User: Let's work through a binder design against a BON domain-containing protein from Nitrogeniibacter. BON domains are small folds found in many bacterial envelope proteins. The two chains are these.
Target: MNTRLAYAAVLVTTAAAFGLARPVSAGDAGSFYRMAMSEAAADAAIKGKVEAVLAMERTLHGTDILVDVKGGVILLSGEVDTAGQRDKAGRLASGVEGVKKVMNELMVGEHG
Starting binder, 82 residues: ERRRSRRARRLAPIIIQLYARRIAELRTNPKFSDPRTIRRLLRRLERRLERIPRRAPPDVRAVVSAAVGRAIRAIRSILRKI

Folding the sequences together gives this model.
């Protein structure tokens, strides 16, 4: 797949998710659509597994960690109490099968 | 090393989309109730988004900048209201 075409298709779809820009579709839209739906099913499975491993970890009880997955890339966001919890969540997420990258955007609370 | 750099560049549209979905969720999901936590998250995401166009391949940089700009405008809209 052409990298430029992949960038354009994903970025147009991303803009539409905000409701701020009209989707603009050209060329290979049908092929991208089918590929995106297949990725969504795989991403849902990865999300469930990551959520399960985080929920099973007792040192993360009481934390409010939000998980999102797209194309095997995981976004962790929210607030935890310690840097150890942030790092542990990132390590656990990266260990799940199918994960390509973990974006650990967890913030360590200074007010908790 | 070059292989990891190329993979990071291929993942940029996915990263932007993940950030965009989180930002949109903050606007509508009542689970996000603490304005201080929301503000800290949004400021962090804004800084991450601002760096993406510089690392994008030159032939898609304009499209990437436009998408990032929309996401940053959404962040700033939320920040004005909380």
């Amino acid at each position: 797949m052409n990298t430029r075409l992949a960038y354009a298709a994903v970025l147009v779809t991303t803009a539409a998710a905000f409701g701020l820009a009209r989707p603009v579709s050209a060329g290979d839209a049908g092929s991208f659509y089918r590929m995106a739906m297949s990725e969504a099913a795989a991403d849902a499975a990865i999300k469930g597994k990551v959520e399960a491993v985080l929920a099973m970890e007792r040192t993360l009880h009481g934390t409010d960690i939000l998980v999102d997955v797209k194309g095997g890339v995981i976004l962790l966001s929210g607030e935890v109490d310690t840097a150890g919890q942030r790092d542990k969540a990132g390590r656990l997420a990266s260990g799940v099968e199918g994960v390509k990258k973990v974006m650990n955007e967890l913030m360590v609370g200074e007010h908790g | 090393e070059r292989r990891r750099s190329r993979r990071a560049r291929r993942l940029a549209p996915i990263i932007i989309q993940l950030y965009a979905r989180r930002i949109a969720e903050l606007r509508t999901n009542p689970k996000f109730s603490d304005p201080r936590t929301i503000r800290r998250l949004l400021r962090r995401l804004e800084r991450r988004l601002e760096r993406i166009p510089r690392r994008a391949p030159p032939d898609v940089r304009a499209v990437v900048s436009a998408a990032v700009g929309r996401a940053i405008r959404a962040i700033r809209s939320i920040l004005r209201k909380i």
What does the site look like, and how are variants judged?

Reply: The site is mostly the target's strands and the loops beside them. It has a greasy patch (L66, V69, V73, L75, M103, with M107 nearby), acids at D68, E79 and E105, and lysines at K70 and K101. The starting binder lays helix 1 along the strands, with L18, Y19, R21 and R22 at the centre, while arginines on helix 2 face E79 and E105. It also touches the target's N-terminal stretch around Y7, V10 and F18. Each verdict on binding comes from a score computed on a predicted interface; the structures are modelled too, and nothing here is measured.

User: Start with P13T, near the beginning of helix 1. Would you kindly tell me whether this variant is a gain or a loss for predicted binding?

Reply: Seemingly neither; the prediction calls it a wash, and the template stays. P13 packs against the target's Y7 and V10, whereas T13 rests on L20 in a shifted pose. R9's backbone hydrogen bond to Y7 disappears, as do A20's contact with F18 and V60's with Y7. One greasy contact replacing others may be why little changes.

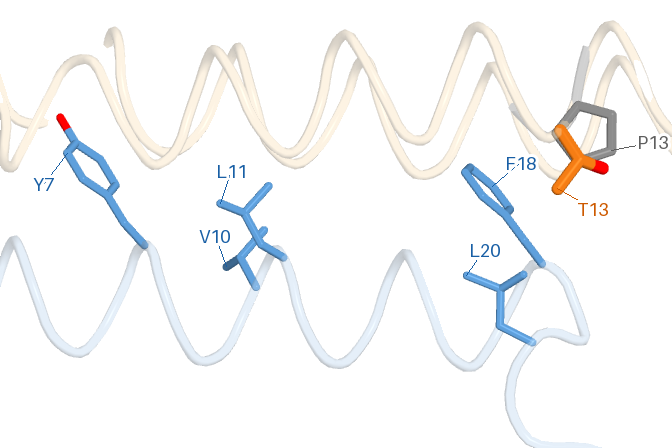
Close-up of P13T, with the old side chain in gray, the new one in orange and target residues Y7, V10, L11, F18 and L20 in blue. Here and below, any dashes link polar atoms that lie close in one sampled model; the discussion ignores those that don't recur across predictions.

User: Next, three swaps together: R44V on helix 2, D59E in a loop and A67G on helix 3. Had the designers chosen them, would the binder have held onto the target more firmly?

Reply: No, less firmly, according to the prediction, so the template stays. R44 packs on the target's E105 and forms a salt bridge with it; V44 touches M107 instead. D59 gives up a salt bridge to R4, and E59 finds no steady partner. Position 67 touches nothing before or after. The pose shifts too, and T37 loses its hydrogen bond to E79. Lost charge pairing is a likely factor, but the three swaps can't be separated here.

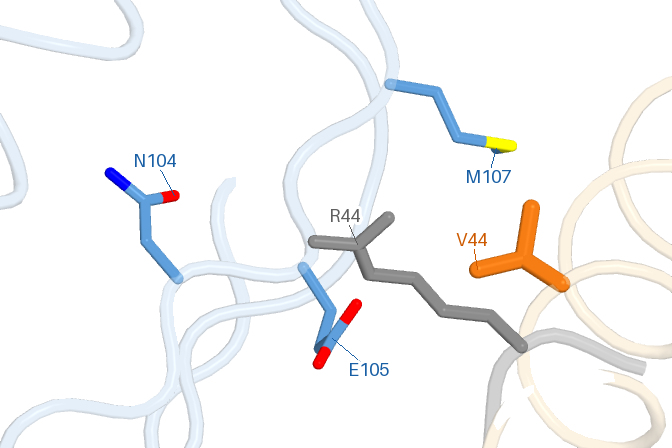
Close-up of R44V, with target residues N104, E105 and M107.

User: Back to the middle of helix 1. Is the R22I variant worth pursuing for binding?

Reply: No, it is predicted to bind far worse, and the template stays. R22 lies along the target's L66 and L75 and hydrogen-bonds to S77. With I22 the model finds no placement it trusts, so no new contacts can be read. Isoleucine is shorter than arginine and has no polar group to offer S77, which probably hurts.

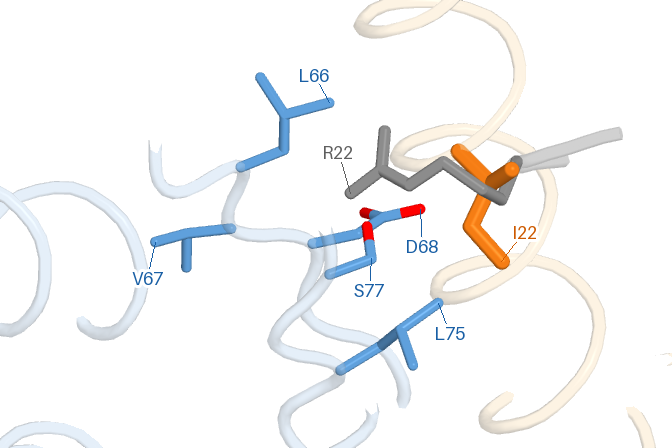
Close-up of R22I, laid onto the earlier design's pose, with target residues L66, V67, D68, L75 and S77.

User: L18 sits one helical turn earlier. Is the L18F variant a weaker or stronger partner for the target?

Reply: Weaker, it appears, and by a wide margin in the prediction; the template stays. L18 is the most connected residue in the interface, packing on the target's D68, V69, K70, V73, L75 and M103. F18 leaves the model without a convincing pose. A bulkier aromatic ring may simply not fit where leucine does.

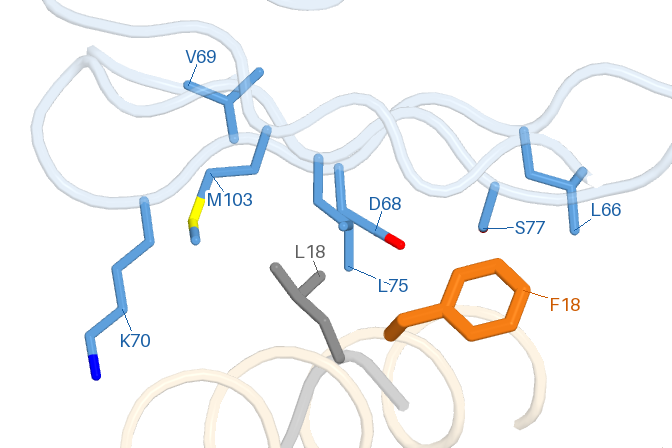
Close-up of L18F, with target residues L66, D68, V69, K70, L75, S77 and M103.

User: Now T37I, on helix 2. With respect to the target, would you kindly let me know whether it is predicted to be an improvement on the template?

Reply: No, roughly equal, so the template is unchanged. T37 hydrogen-bonds to the target's E79; I37 loses that bond but still packs against the same residue. Elsewhere, the binder's R70 picks up a contact with L20. The retained contact with E79 may partly make up for the missing bond.

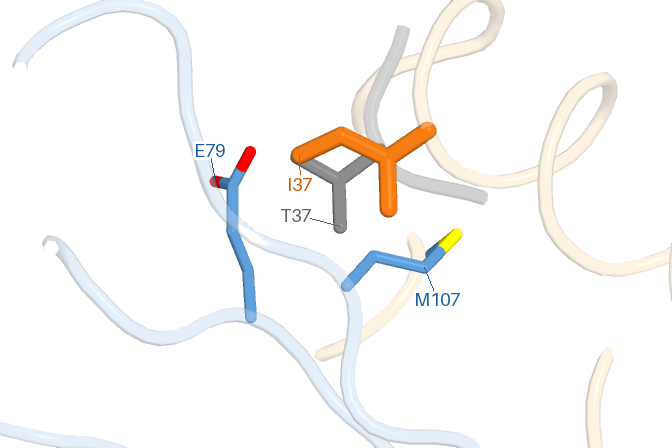
Close-up of T37I, with target residues E79 and M107.

User: Position 44 again, this time on its own: R44A. Is it a gain or a loss for predicted binding?

Reply: Seemingly a loss, and the template stays. R44's packing and salt bridge with the target's E105 both vanish, and A44 has no steady contact at all. T37's hydrogen bond to E79 goes as well. Alanine is small and uncharged, so it can't answer the acid at E105. This single swap also makes R44V a more plausible contributor to the earlier triple's loss.

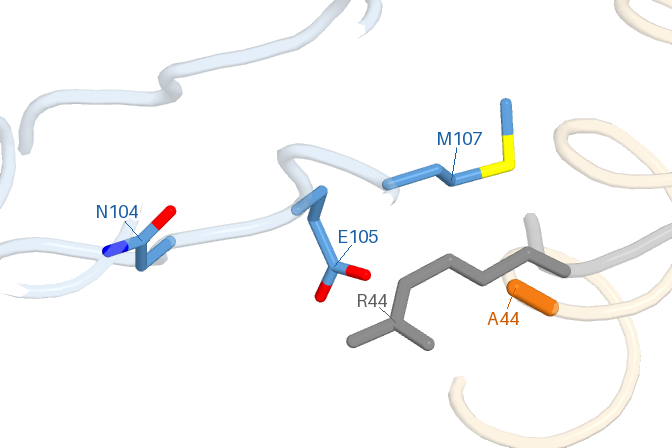
Close-up of R44A, with target residues N104, E105 and M107.

User: Had the designers chosen I16L, on helix 1, would the binder have held on more firmly?

Reply: No, less firmly, the prediction says; the template stays. I16 only brushes the target's T14, and L16 only brushes L11 and T14. Both side chains are greasy and similar in size, so the contacts don't explain the drop.

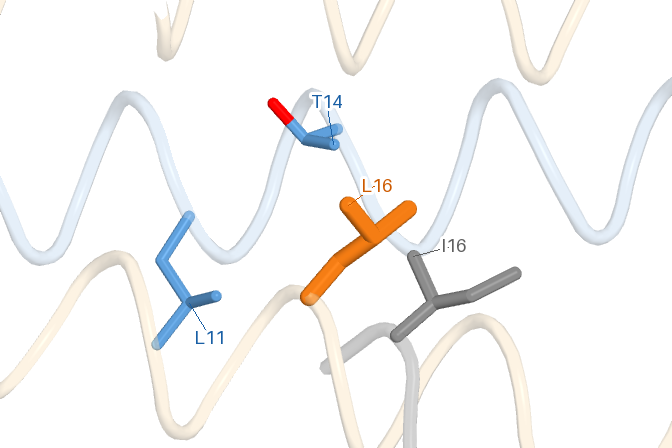
Close-up of I16L, with target residues L11 and T14.

User: Another set of three: R21K on helix 1, R36Y on helix 2 and V63L on helix 3. Is that variant worth pursuing for binding?

Reply: No, it is predicted to bind worse, and the template stays. R21 forms a salt bridge with the target's D68, and its side chain hydrogen-bonds to the backbone of V69. K21 keeps the positive charge but makes only slight contact with D68. R22 gains a salt bridge to D68, while E25 ends up uncomfortably near that same acid. Position 36 has no steady contact either way, and position 63 packs on L11 throughout. Weaker contacts at 21 may matter most, though nothing isolates that swap.

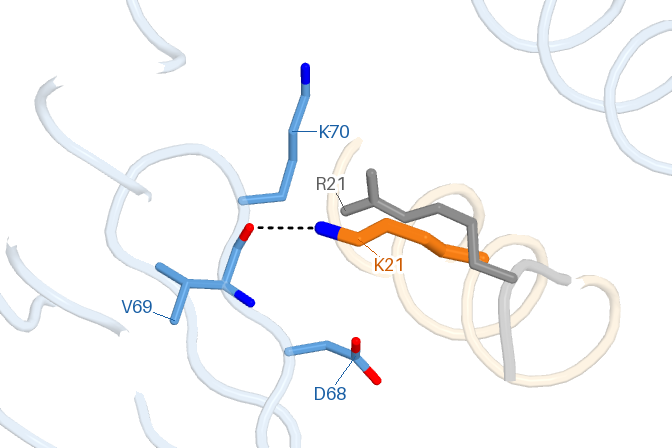
Close-up of R21K, with target residues D68, V69 and K70.

User: Over to helix 3 for A74N. Is this variant a weaker or stronger partner for the target?

Reply: Stronger, it appears from the prediction, so A74N becomes the template. Curiously, A74 packs on the target's F18 and N74 touches nothing steadily. The pose shifts, and P13's contact with V10 and A20's with F18 also go. The contacts don't account for the gain; they only suggest that those N-terminal touches aren't essential.

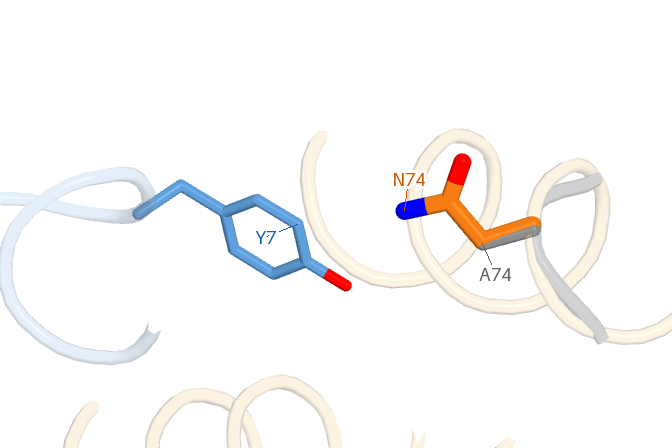
Close-up of A74N, with the old binder laid onto the new pose and target residue Y7 drawn.

User: With N74 in place, return to position 22 and try a polar residue, R22Q. Is it predicted to be an improvement on the template?

Reply: No, a step backward, and a large one; the template stays. R22 still packs on the target's L66 and L75 and bonds to S77. Glutamine can hydrogen-bond, yet the model again can't place the binder with confidence. Like isoleucine, glutamine is shorter than arginine, so reach may be part of what is missing.

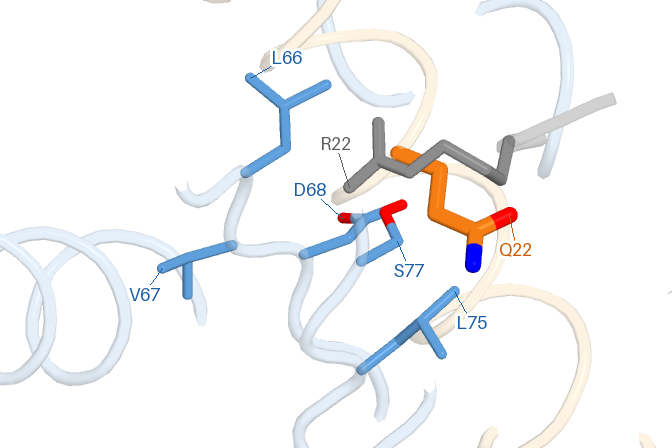
Close-up of R22Q, laid onto the earlier design's pose, with target residues L66, V67, D68, L75 and S77.

User: And L18V, which trims the side chain rather than enlarging it? A gain or a loss for predicted binding?

Reply: Seemingly a loss, and a heavy one, so the template stays. L18 is packing on D68, V69, K70, V73, L75 and M103 of the target, and V18 leaves no dependable pose. Valine is greasy but smaller, so it probably fills less of the space. With phenylalanine also failing, leucine's size looks close to what the spot needs.

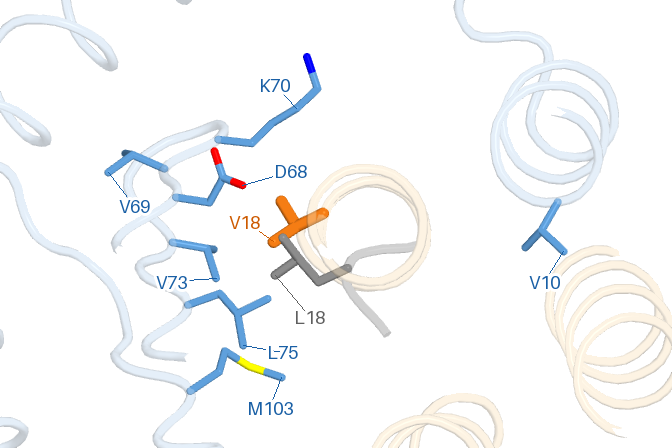
Close-up of L18V, with target residues V10, D68, V69, K70, V73, L75 and M103.

User: Had the designers chosen R22P, would the binder have held onto the target more firmly?

Reply: No, much less firmly, by the prediction, and the template stays. The contacts at stake are again L66, L75 and S77 on the target, and again no trustworthy pose emerges. Proline is short, has no polar side chain and tends to disrupt a helix, any of which could contribute.

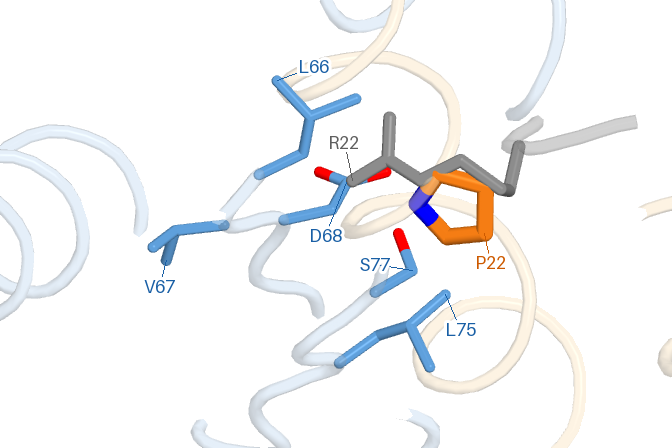
Close-up of R22P, laid onto the earlier design's pose, with target residues L66, V67, D68, L75 and S77.

User: Position 16 once more, now with a smaller residue. Is the I16V variant worth pursuing for binding?

Reply: Yes, it is predicted to bind better, so I16V joins A74N in the template. Neither I16 nor V16 has a steady contact with the target here, though the pose shifts. The contacts leave the improvement unexplained.

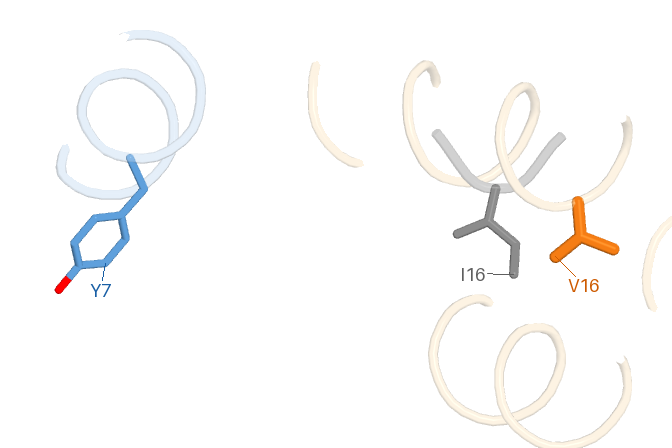
Close-up of I16V, with target residue Y7.

User: Now three swaps within one stretch of helix 1: I15W, L18Y and Y19E. Does that make a weaker or stronger partner?

Reply: Weaker, it appears, and drastically so in the prediction; the template stays. I15 packs on the target's K101 and M103, L18 covers its usual greasy patch, and Y19 packs on L75, M103 and E105 while hydrogen-bonding to E105. No reliable pose survives the change. Placing the acid E19 near E105 would likely repel, but the trio can't be untangled.

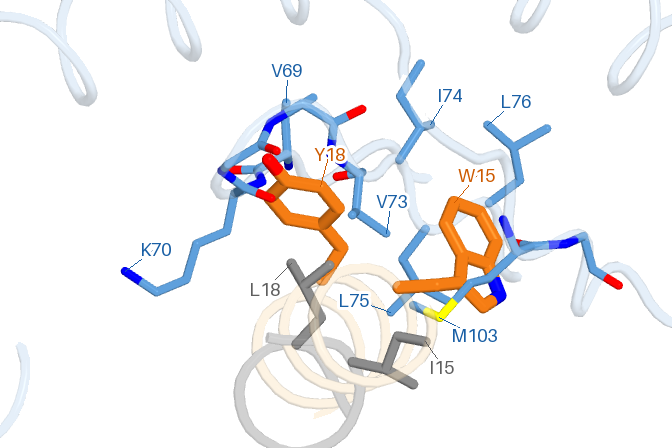
Close-up of L18Y and I15W, laid onto the earlier design's pose, with target residues including V69, K70, V73, L75 and M103.

User: Then take position 19 alone, with Y19M. Is it predicted to be an improvement on the template?

Reply: No, a step backward, and a big one; the template stays. Y19 packs on L75, M103 and E105 of the target and hydrogen-bonds to E105. M19 is still greasy, but the model loses its confident pose. Methionine lacks tyrosine's ring and hydroxyl, so it probably can't replace both the packing and the bond.

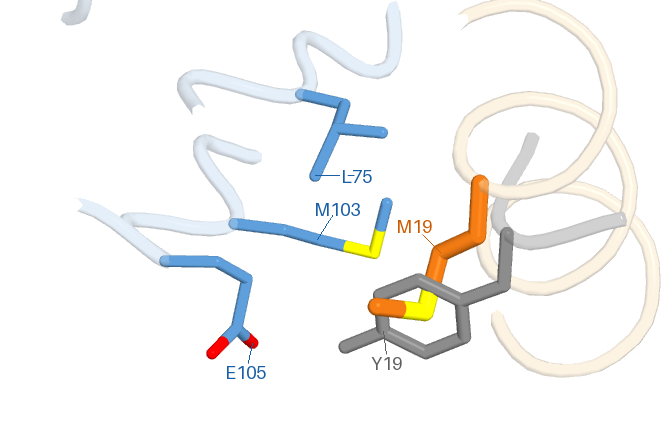
Close-up of Y19M, laid onto the earlier design's pose, with target residues L75, M103 and E105.

User: R27Y, towards the end of helix 1: a gain or a loss for predicted binding?

Reply: Seemingly a loss, and a large one, so the template stays. This one is puzzling, because R27 has no steady contact with the target to lose. With Y27 the model simply stops producing a credible pose, and the contacts don't say why.

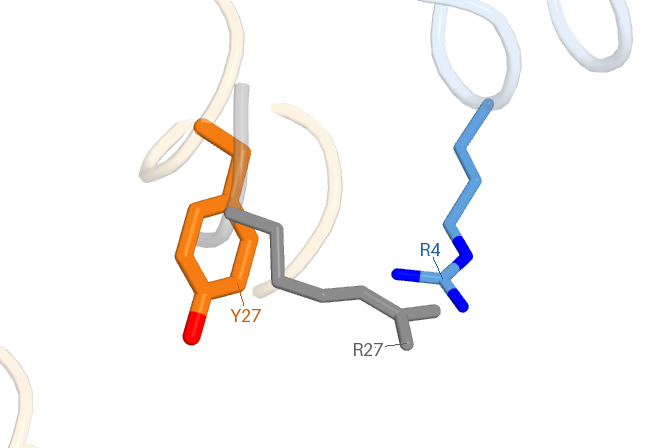
Close-up of R27Y, laid onto the earlier design's pose, with target residue R4.

User: Another trio: I14V and L18S on helix 1, with L45F on helix 2. Had the designers chosen these, would the binder have held on more firmly?

Reply: No, far less firmly, the prediction suggests, and the template stays. I14 packs on the target's K70 and V73, L18 on its broad patch, and L45 against E105. None of the new side chains can be placed with confidence. Serine is small and polar, a poor match for L18's greasy surroundings, so L18S is a natural suspect, though not an isolated one.

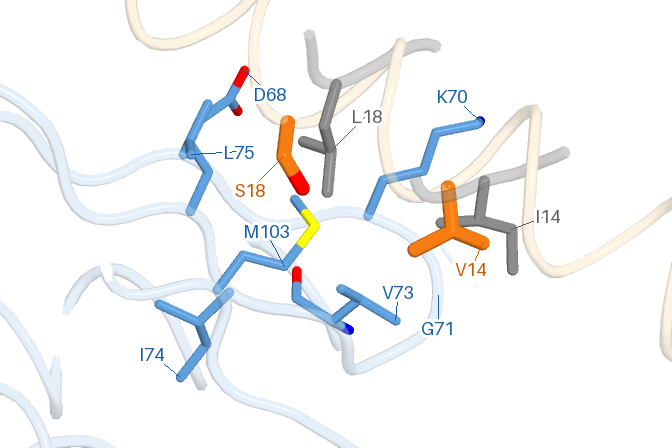
Close-up of L18S and I14V, laid onto the earlier design's pose, with target residues D68, K70, G71, V73, I74, L75 and M103.

User: What about Q17L, L18E and R27Q, all on helix 1? Is that variant worth pursuing for binding?

Reply: No, it is predicted to bind far worse; the template stays. Q17 packs on the target's K70, L18 on the central patch, and R27 on nothing steady. The pose collapses into uncertainty once more. E18 would put a charge among greasy residues and close to D68, which is probably unfavorable. Still, R27 was sensitive by itself, so the blame can't be assigned.

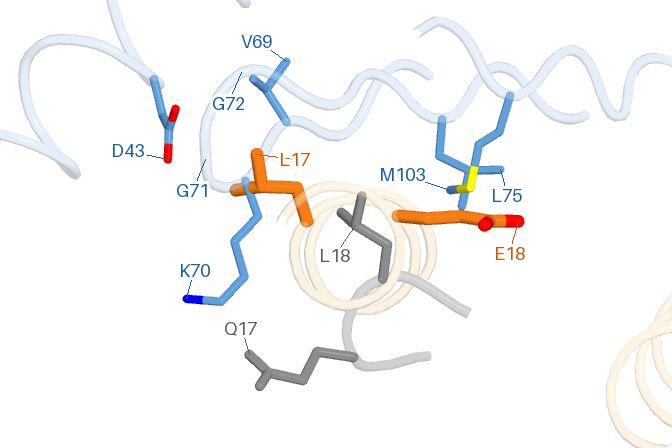
Close-up of L18E and Q17L, laid onto the earlier design's pose, with target residues D43, V69, K70, G71, G72, L75 and M103.

User: Now P13F on helix 1, L41M on helix 2 and A67Q on helix 3. A weaker or stronger partner for the target?

Reply: Stronger, it appears from the prediction, and all three swaps enter the template. L41 packs on the target's S77 and M107, while M41 keeps only M107. Positions 13 and 67 have no steady contact before or after. I15 also lets go of K101, and L18 of M103. Since contacts are lost rather than gained, they don't explain the improvement, and no single swap can claim it.

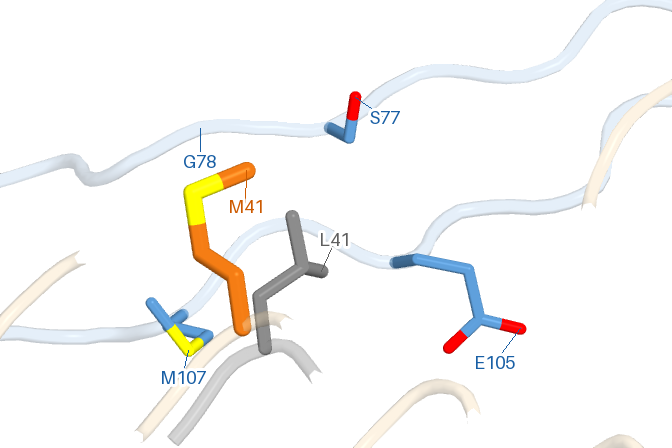
Close-up of L41M, with target residues S77, G78, E105 and M107.

User: So which design stands as the best overall?

Reply: That last one, which carries P13F, I16V, L41M, A67Q and A74N. It is predicted to be far better than the starting design, with a confidently modelled interface.
Best binder: ERRRSRRARRLAFIIVQLYARRIAELRTNPKFSDPRTIRRMLRRLERRLERIPRRAPPDVRAVVSAQVGRAIRNIRSILRKI

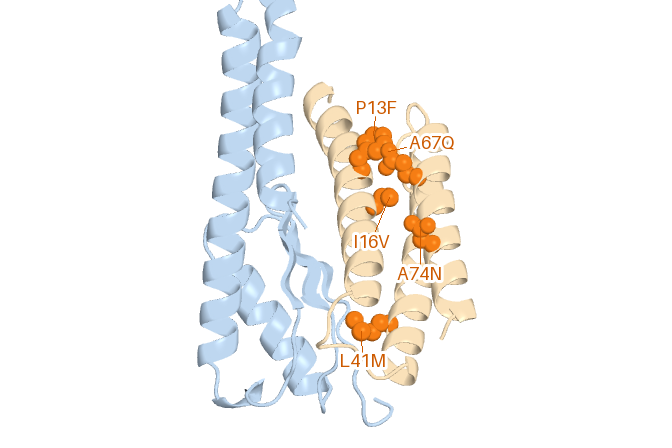
The whole final complex, with the target in pale blue, the binder in pale orange, and side chains that differ from the start as orange spheres.

User: What does this target want from a binder, then?

Reply: Above all, the predictions favor protecting the middle of helix 1. Position 18 wants leucine: phenylalanine and valine each fail alone, and tyrosine, serine and glutamate fail in company. Position 22 wants arginine, long enough to lie along L66 and L75 and still bond to S77; isoleucine, glutamine and proline all fail. Position 19 wants tyrosine, which offers both a ring and a hydrogen bond to E105, and methionine is no substitute.

Around that core, the target's acids call for positive charge. R44 pairs with E105, and losing it to alanine costs predicted binding. R21 pairs with D68, and lysine looks like a poor replacement, though it was only tried alongside other swaps. In the final model, R10 also pairs with E39, R40 with E79 and R48 with E105; those arginines are untested, but sensible to keep.

Other positions are more forgiving. T37 can become isoleucine, and P13 threonine, at little predicted cost. Position 16 favors valine over isoleucine and isoleucine over leucine, and position 74 favors asparagine over alanine, for reasons the contacts don't show. F13, M41 and Q67 come as a package, so their separate worth is unknown.

What to avoid: resizing L18, shortening R22, stripping the charge from R44, and probably placing acids near D68 or E105. Leave R27 alone too, since tyrosine there is predicted to be very costly even without a visible contact to blame. Finally, there's little reason to chase the N-terminal contacts at Y7, V10 and F18: the best design has none of them.